Designing a minibinder against a LytR C-terminal domain

The target was the LytR C-terminal domain-containing protein from a Gemmatimonadales bacterium.

Target sequence: MALLARRSPEPPRSATPAIPEPGRRITVEVLNGTPRPGAARAGTRLLRRRGIDVVFYGNADSAVSATEIIVRRGETARGREVRAALGVGRIVLATDTLRRVDVSVVLGPDFTPAGEFYP

Starting binder sequence: MLEDGIYYATLEYNGKTYDVEVEIEDDDVVDVILDDGPYRVYRPQKDDDTVFSFFDIYGEPYKIIID

Computed backbone of the complex, before any changes:
Amino acid sequence: MALLARRSPEPPRSATPAIPEPGRRITVEVLNGTPRPGAARAGTRLLRRRGIDVVFYGNADSAVSATEIIVRRGETARGREVRAALGVGRIVLATDTLRRVDVSVVLGPDFTPAGEFYP
Amino acid sequence: MLEDGIYYATLEYNGKTYDVEVEIEDDDVVDVILDDGPYRVYRPQKDDDTVFSFFDIYGEPYKIIID
């Protein structure tokens, strides 16, 4: 949505009540790099339940062989926090200031949704 | 009370309207679905049976009207 692509207003808004502080958390996008539909939604629900601010989820541009946790902005410690919450993935530094998130998670076949089990 | 699922809706922002889809879970809006996928909404509030307000990640206010 083009409206969400705008930067935060530079000056504080006067008379604004308690505004959420979205920049206080590591912001994440979750992308499905597997052939399995629904993996990104499952990963998003898992991460949100564990306190990670997943802003967007969708499909990756291409499949991956294993889950990647790509640090786009800031310290690699952000990747470690996300990896701890997800339980899988290798941390990669690939800075890209055009993205609106701190970390991109590209889910690979090694991701198995917790609590959802097919015998 | 709305069943969990995806609904067509009208999004209002800055006096403009947009045709979107939204995901409802537990009688709240959880994501707004745009051309590239779902985006999280923040602090959603049910204002009426089919009307919700919420904020984006930057704190900008939005209104959703379920079609």
């Amino acid at each position: 949505m083009a409206l969400l692509a705008r930067r935060s207003p530079e000056p504080p808004r006067s008379a604004t009540p308690a505004i959420p502080e979205p920049g206080r958390r590591i912001t994440v996008e979750v992308l499905n790099g597997t052939p399995r539909p629904g993996a990104a939604r499952a990963g998003t629900r898992l991460l949100r339940r564990r306190g990670i601010d997943v802003v967007f989820y969708g499909n990756a541009d291409s499949a991956v062989s294993a889950t990647e946790i790509i640090v786009r902005r800031g310290e690699t410690a952000r990747g470690r926090e996300v990896r701890a919450a997800l339980g899988v993935g290798r941390i990669v530094l690939a800075t890209d200031t055009l993205r609106r998130v701190d970390v991109s998670v590209v889910l690979g076949p090694d991701f198995t949704p917790a609590g959802e089990f097919y015998p | 009370m709305l069943e969990d699922g995806i609904y067509y809706a009208t999004l209002e922002y800055n006096g403009k309207t947009y045709d979107v889809e939204v995901e409802i879970e537990d009688d709240d809006v959880v994501d707004v679905i745009l051309d590239d996928g779902p985006y999280r909404v923040y602090r959603p509030q049910k204002d009426d049976d089919t009307v919700f307000s919420f904020f984006d990640i930057y704190g900008e206010p939005y209104k959703i009207i379920i079609d």

All structures and effects on binding described here were computed by a prediction model, and none was measured in a laboratory.

1. Swapping in Y62W was predicted to weaken binding. On the binder's seventh strand, Y62 had rested against target L3 and L4. With tryptophan, no reliable binding pose emerged, perhaps because the larger ring fitted poorly against these leucines. The starting design remained the running best.

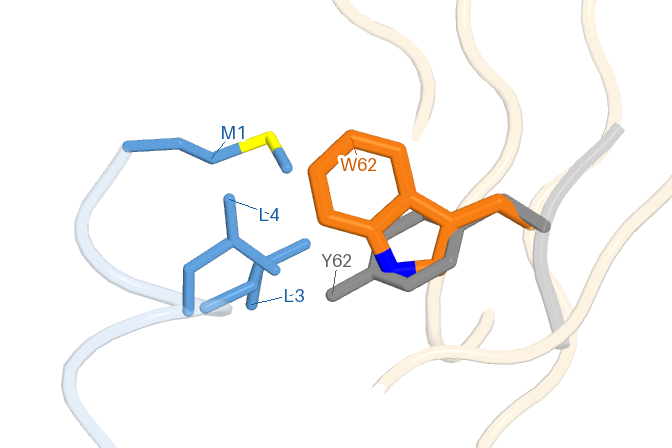
Y62W is overlaid on the earlier pose near target M1, L3 and L4, with the old side chain gray, the new one orange and target residues blue. Dashes in these pictures mark polar contacts in a single prediction; only those that persist from model to model count as bonds in the text.

2. Modeling suggested that, upon E60S, the binder lost affinity. E60, also on strand 7, had no consistent contact with the target, yet the serine variant could not be placed with confidence. The contacts did not explain the loss, and the change was dropped.

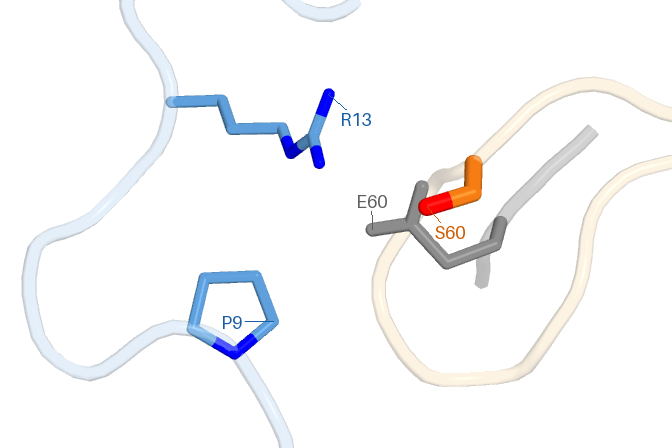
E60S is overlaid on the earlier pose near target P9 and R13.

3. The computed verdict on Y39D was greatly reduced binding. The binder's Y39, on strand 4, had lain against target L4 and F56, and the variant had no dependable pose. A short, charged aspartate was probably a poor substitute for an aromatic ring beside these nonpolar residues. Y39 stayed.

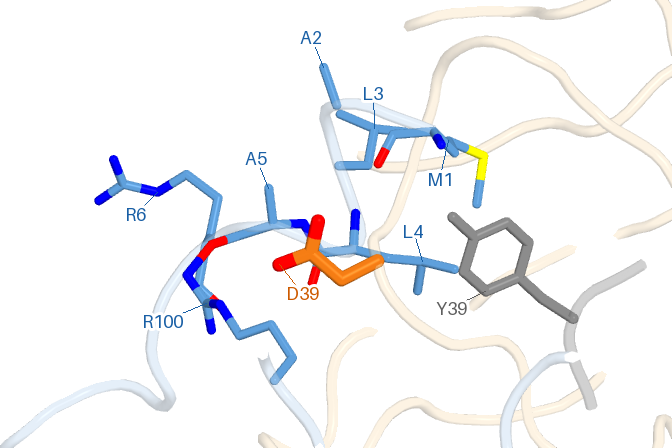
Y39D is overlaid on the earlier pose near target M1 through R6 and R100.

4. Introducing E25Q was predicted to leave a weaker binder. E25, on strand 2, had formed a salt bridge with target R45, and the complex became uncertain with glutamine. The similarly sized amide may have given up the charge without offering anything in return. The change was not kept.

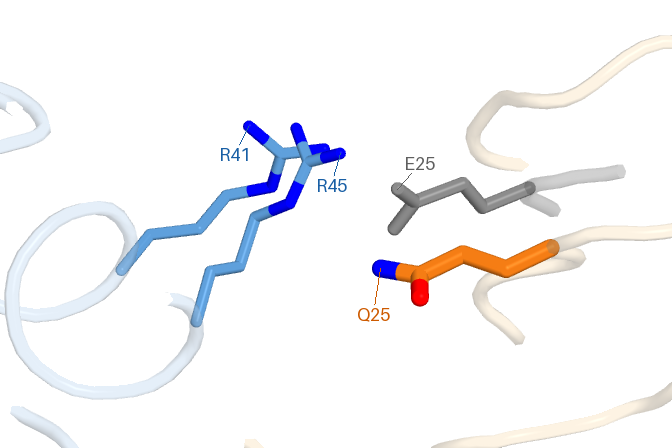
E25Q is shown with target R41 and R45.

5. With L34Y, the modeled binder lost much of its affinity. L34, on strand 3, had touched target M1, a pairing of flexible nonpolar side chains. Tyrosine may have been too bulky or polar here, although there was no trustworthy pose in which to check this. Leucine was retained.

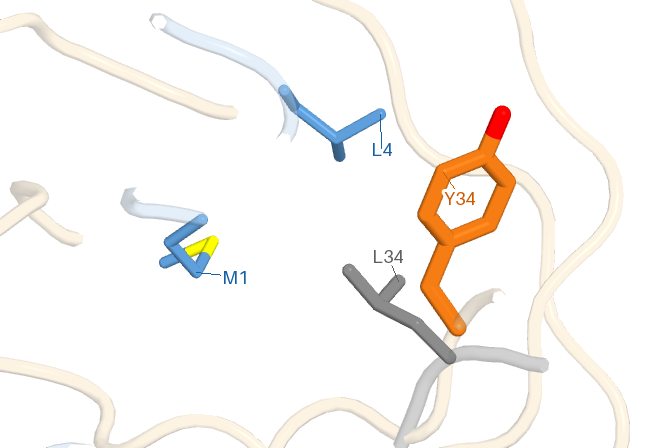
L34Y is shown with target M1 and L4.

6. For D31T, the prediction was sharply reduced binding. D31, on strand 3, had made a salt bridge with target R48, which neutral threonine cannot do. The variant found no convincing pose, suggesting that this charge pair helped anchor the binder. The starting design was still the running best.

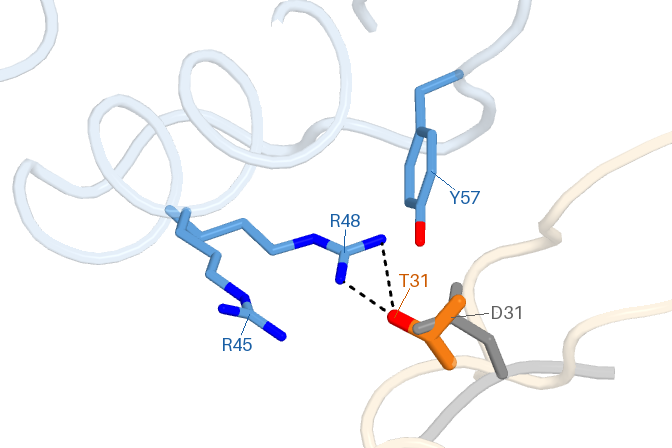
D31T is shown with target R45, R48 and Y57.

7. Swapping in E23D/I57L was predicted to make a far stronger binder. On strand 2, the shorter D23 kept the salt bridges that glutamate had made with target R41 and R45. In a binder loop, L57 leaned on target V55, as isoleucine had. The same chemistry may have fitted better in a new geometry, but the unchanged partners did not explain the gain, and neither change could be credited alone. This candidate became the running best.

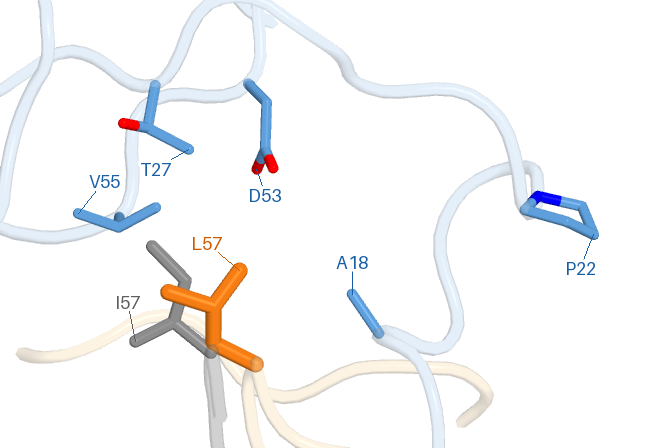
I57L is shown with target A18, P22, T27, D53 and V55.

8. Modeling suggested that Y42F cost the binder a great deal of affinity. The loop residue Y42 had both pressed against target D53 and hydrogen-bonded to it. Phenylalanine lacks only the hydroxyl, yet the variant had no reliable pose, so that hydrogen bond was probably important. Y42 stayed.

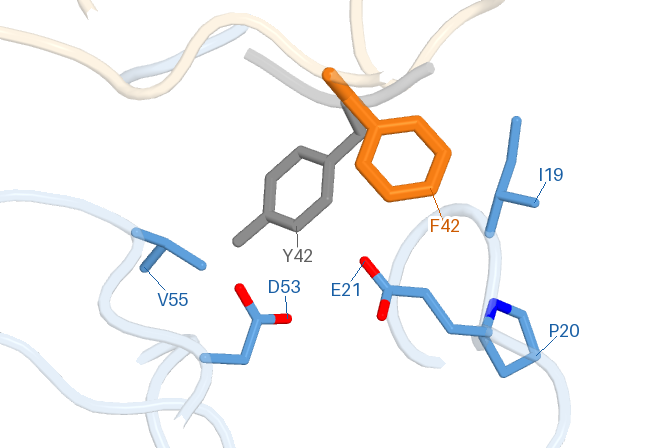
Y42F is shown with target I19, P20, E21, D53 and V55.

9. The computed verdict on P38A was improved binding. On strand 4, alanine preserved both of proline's interactions with target Y57, a hydrogen bond between backbones and a packing contact. The pose shifted: binder D23 now lay against target R41 and hydrogen-bonded to target Y57, while binder L34 and L57 lost contact with target L3 and V55, respectively. Removing the rigid proline ring may have let the paired strands settle more comfortably. P38A joined the running best.

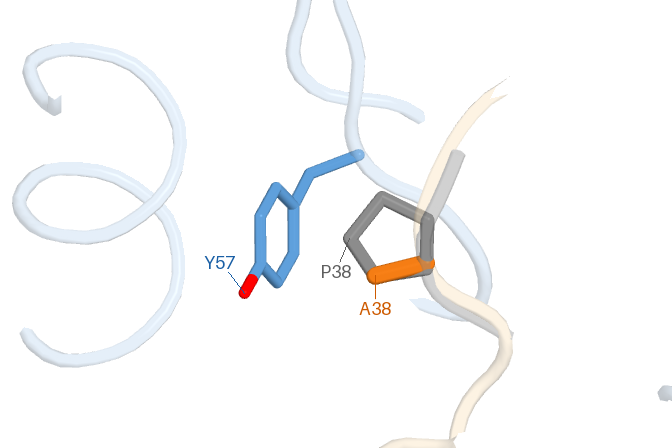
P38A is shown with target Y57, with the old binder overlaid on the new pose.

10. Introducing R40H was predicted to leave binding about as strong. On strand 4, R40 had formed a salt bridge with target D53 while sitting near the like charge of target R48. Histidine lost both features but kept the packing against target R48 and V55 and the backbone hydrogen bond to V55. Elsewhere, binder L57 reached target A18, and binder D23 lost its newly gained contacts. Lost attraction and relieved repulsion may have roughly canceled. The running best kept R40.

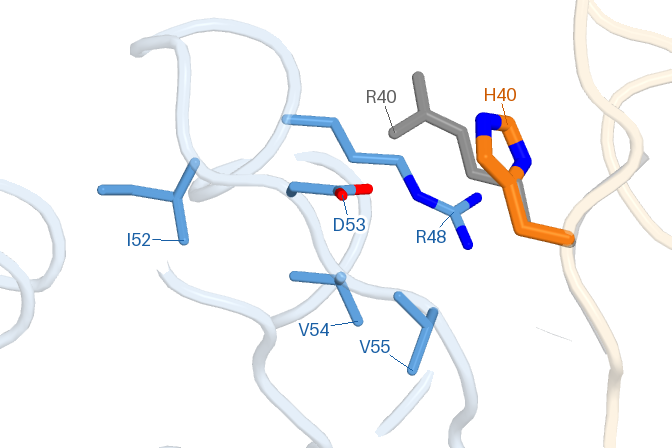
R40H is shown with target R48 and I52 through V55.

11. Upon L57K, the modeled binder roughly retained its affinity. In the running best, L57 lay against target I19 and P20, whereas lysine only grazed target A15 in a shifted pose. Those nonpolar contacts therefore seemed dispensable in this setting. The change was not carried forward.

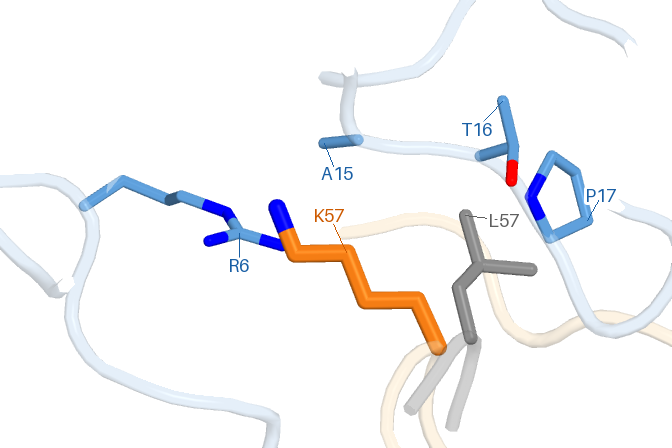
L57K is shown with target R6, A15, T16 and P17, with the old binder overlaid on the new pose.

12. For D35K, the prediction was essentially unchanged binding. The loop residue D35 had touched target E10 and made a backbone hydrogen bond with it, despite their shared negative charge. Lysine kept both contacts and removed the repulsion but formed no salt bridge. Charge apparently mattered little here, and D35 stayed.

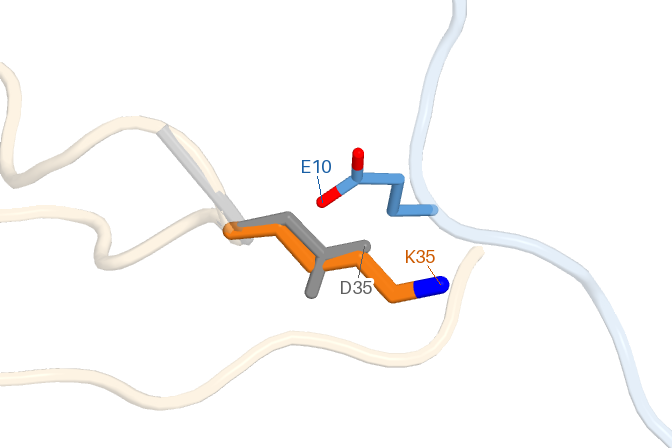
D35K is shown with target E10.

13. Swapping in E25W was predicted to strengthen binding. E25 had both packed against target R45 and paired with its charge, and tryptophan kept only the packing. The pose shifted, and binder D23 lost its packing against target R41 and its hydrogen bond to target Y57. A broad indole ring can lie favorably along an arginine, which may explain why tryptophan made up for the missing charge when glutamine, in an earlier background, had not. E25W entered the running best.

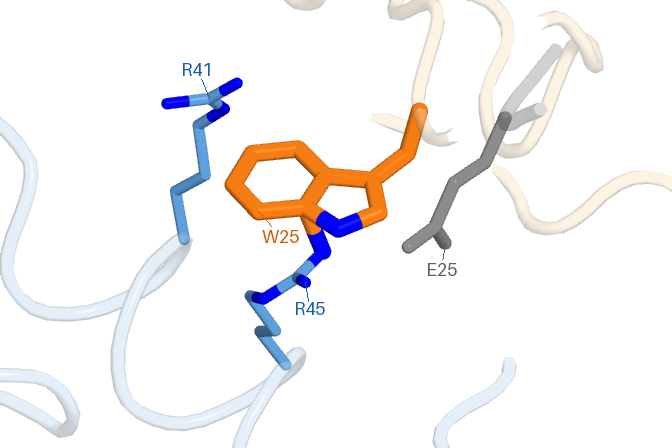
E25W is shown with target R41 and R45.

14. Modeling suggested that, upon G37V, the binder lost affinity. G37, on strand 4, had only brushed target F56, Y57 and G58. Valine made firmer contact with F56, but the pose moved. A branched side chain may have crowded the neighboring strand pairing, and glycine was retained.

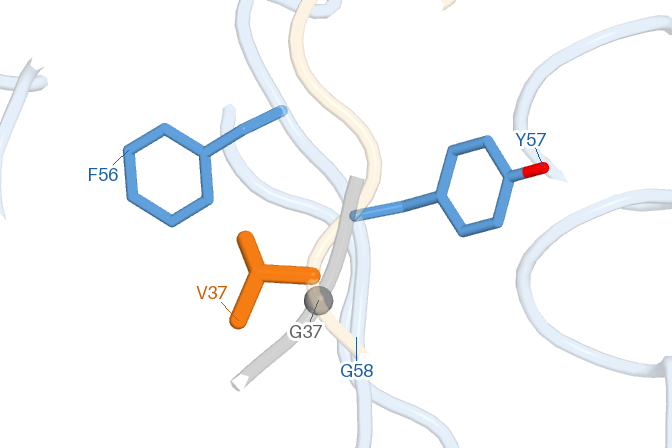
G37V is shown with target F56, Y57 and G58.

15. The computed verdict on I64A was improved binding. Neither residue at this strand 7 position made lasting contact with the target, although binder Y39 gained packing against target R6. The smaller side chain may have acted indirectly by letting the binder's sheet adjust, but the contacts did not establish a cause. I64A was added to the running best.

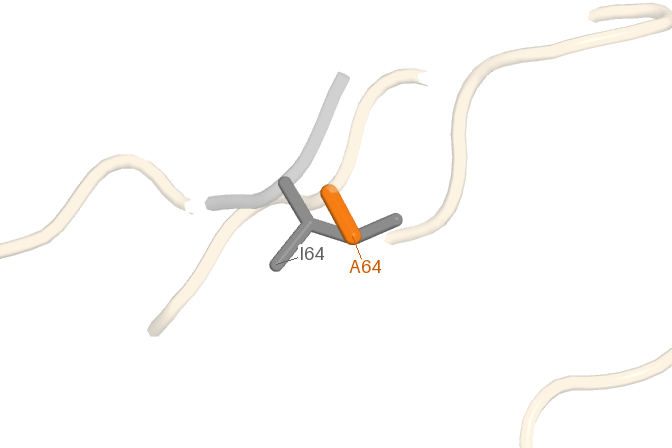
I64A is shown with no target residue near enough to draw.

16. Introducing G37F/Y58W was predicted to leave a weaker binder. F37 pressed against target L31, F56, Y57 and G58, where glycine had made only glancing contact. The binder's loop residue Y58 had rested on target A5 and hydrogen-bonded to the backbone of target R7 and S8, whereas W58 lay against target P9 and E10. Binder D36 and Y39 also lost their interactions with target R6. The added packing apparently did not repay the lost polar bonds, though neither change could be blamed alone. Both were dropped.

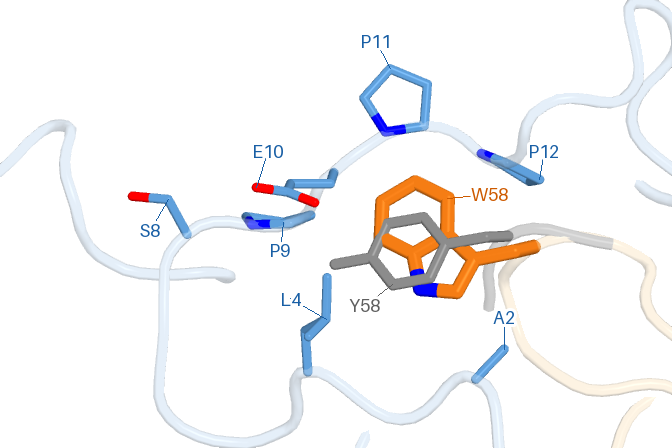
Y58W is shown with target A2, L4 and S8 through P12.

The best design overall was candidate 15, which carried E23D/E25W/P38A/I57L/I64A. It had a confidently modeled interface and was predicted to bind far better than the starting design.

Final binder sequence: MLEDGIYYATLEYNGKTYDVEVDIWDDDVVDVILDDGAYRVYRPQKDDDTVFSFFDLYGEPYKAIID

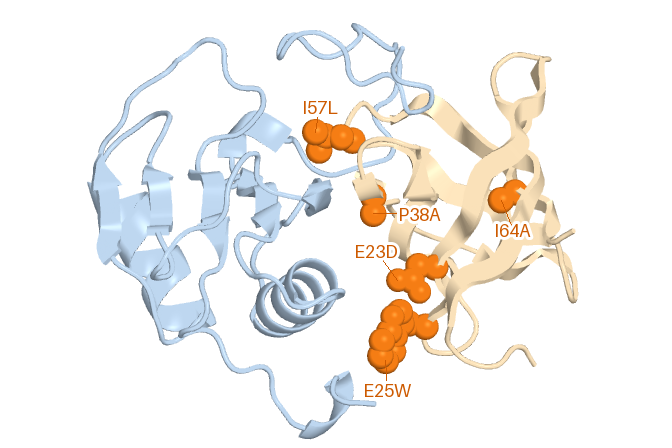
The whole final complex is shown with the target pale blue, the binder pale orange and the side chains that differ from the start as orange spheres.

The predictions favored a binder whose fourth strand paired with the target backbone, through binder position 38 at target Y57 and binder position 40 at target V55. Alanine was preferred to proline at 38, arginine and histidine served about equally at 40, and the adjacent position 37 did best as glycine. Toward the target's helical arginines, the favored binder residues were an acid at 23 for R41, tryptophan at 25 for R45 and aspartate at 31 for R48.

Binder tyrosines carried much of the remaining modeled interface: Y39 against target L4, R6 and F56, Y42 bonded to target D53, and Y58 and Y62 along the target's N-terminal loop. The predictions also favored keeping binder L34 and E60 and placing alanine at 64, while positions 35 and 57 tolerated lysine. They argued against removing the hydroxyl at 42 or the charge at 31, putting aspartate at 39 or glutamine at 25, and adding bulk at 34, 37 or 62.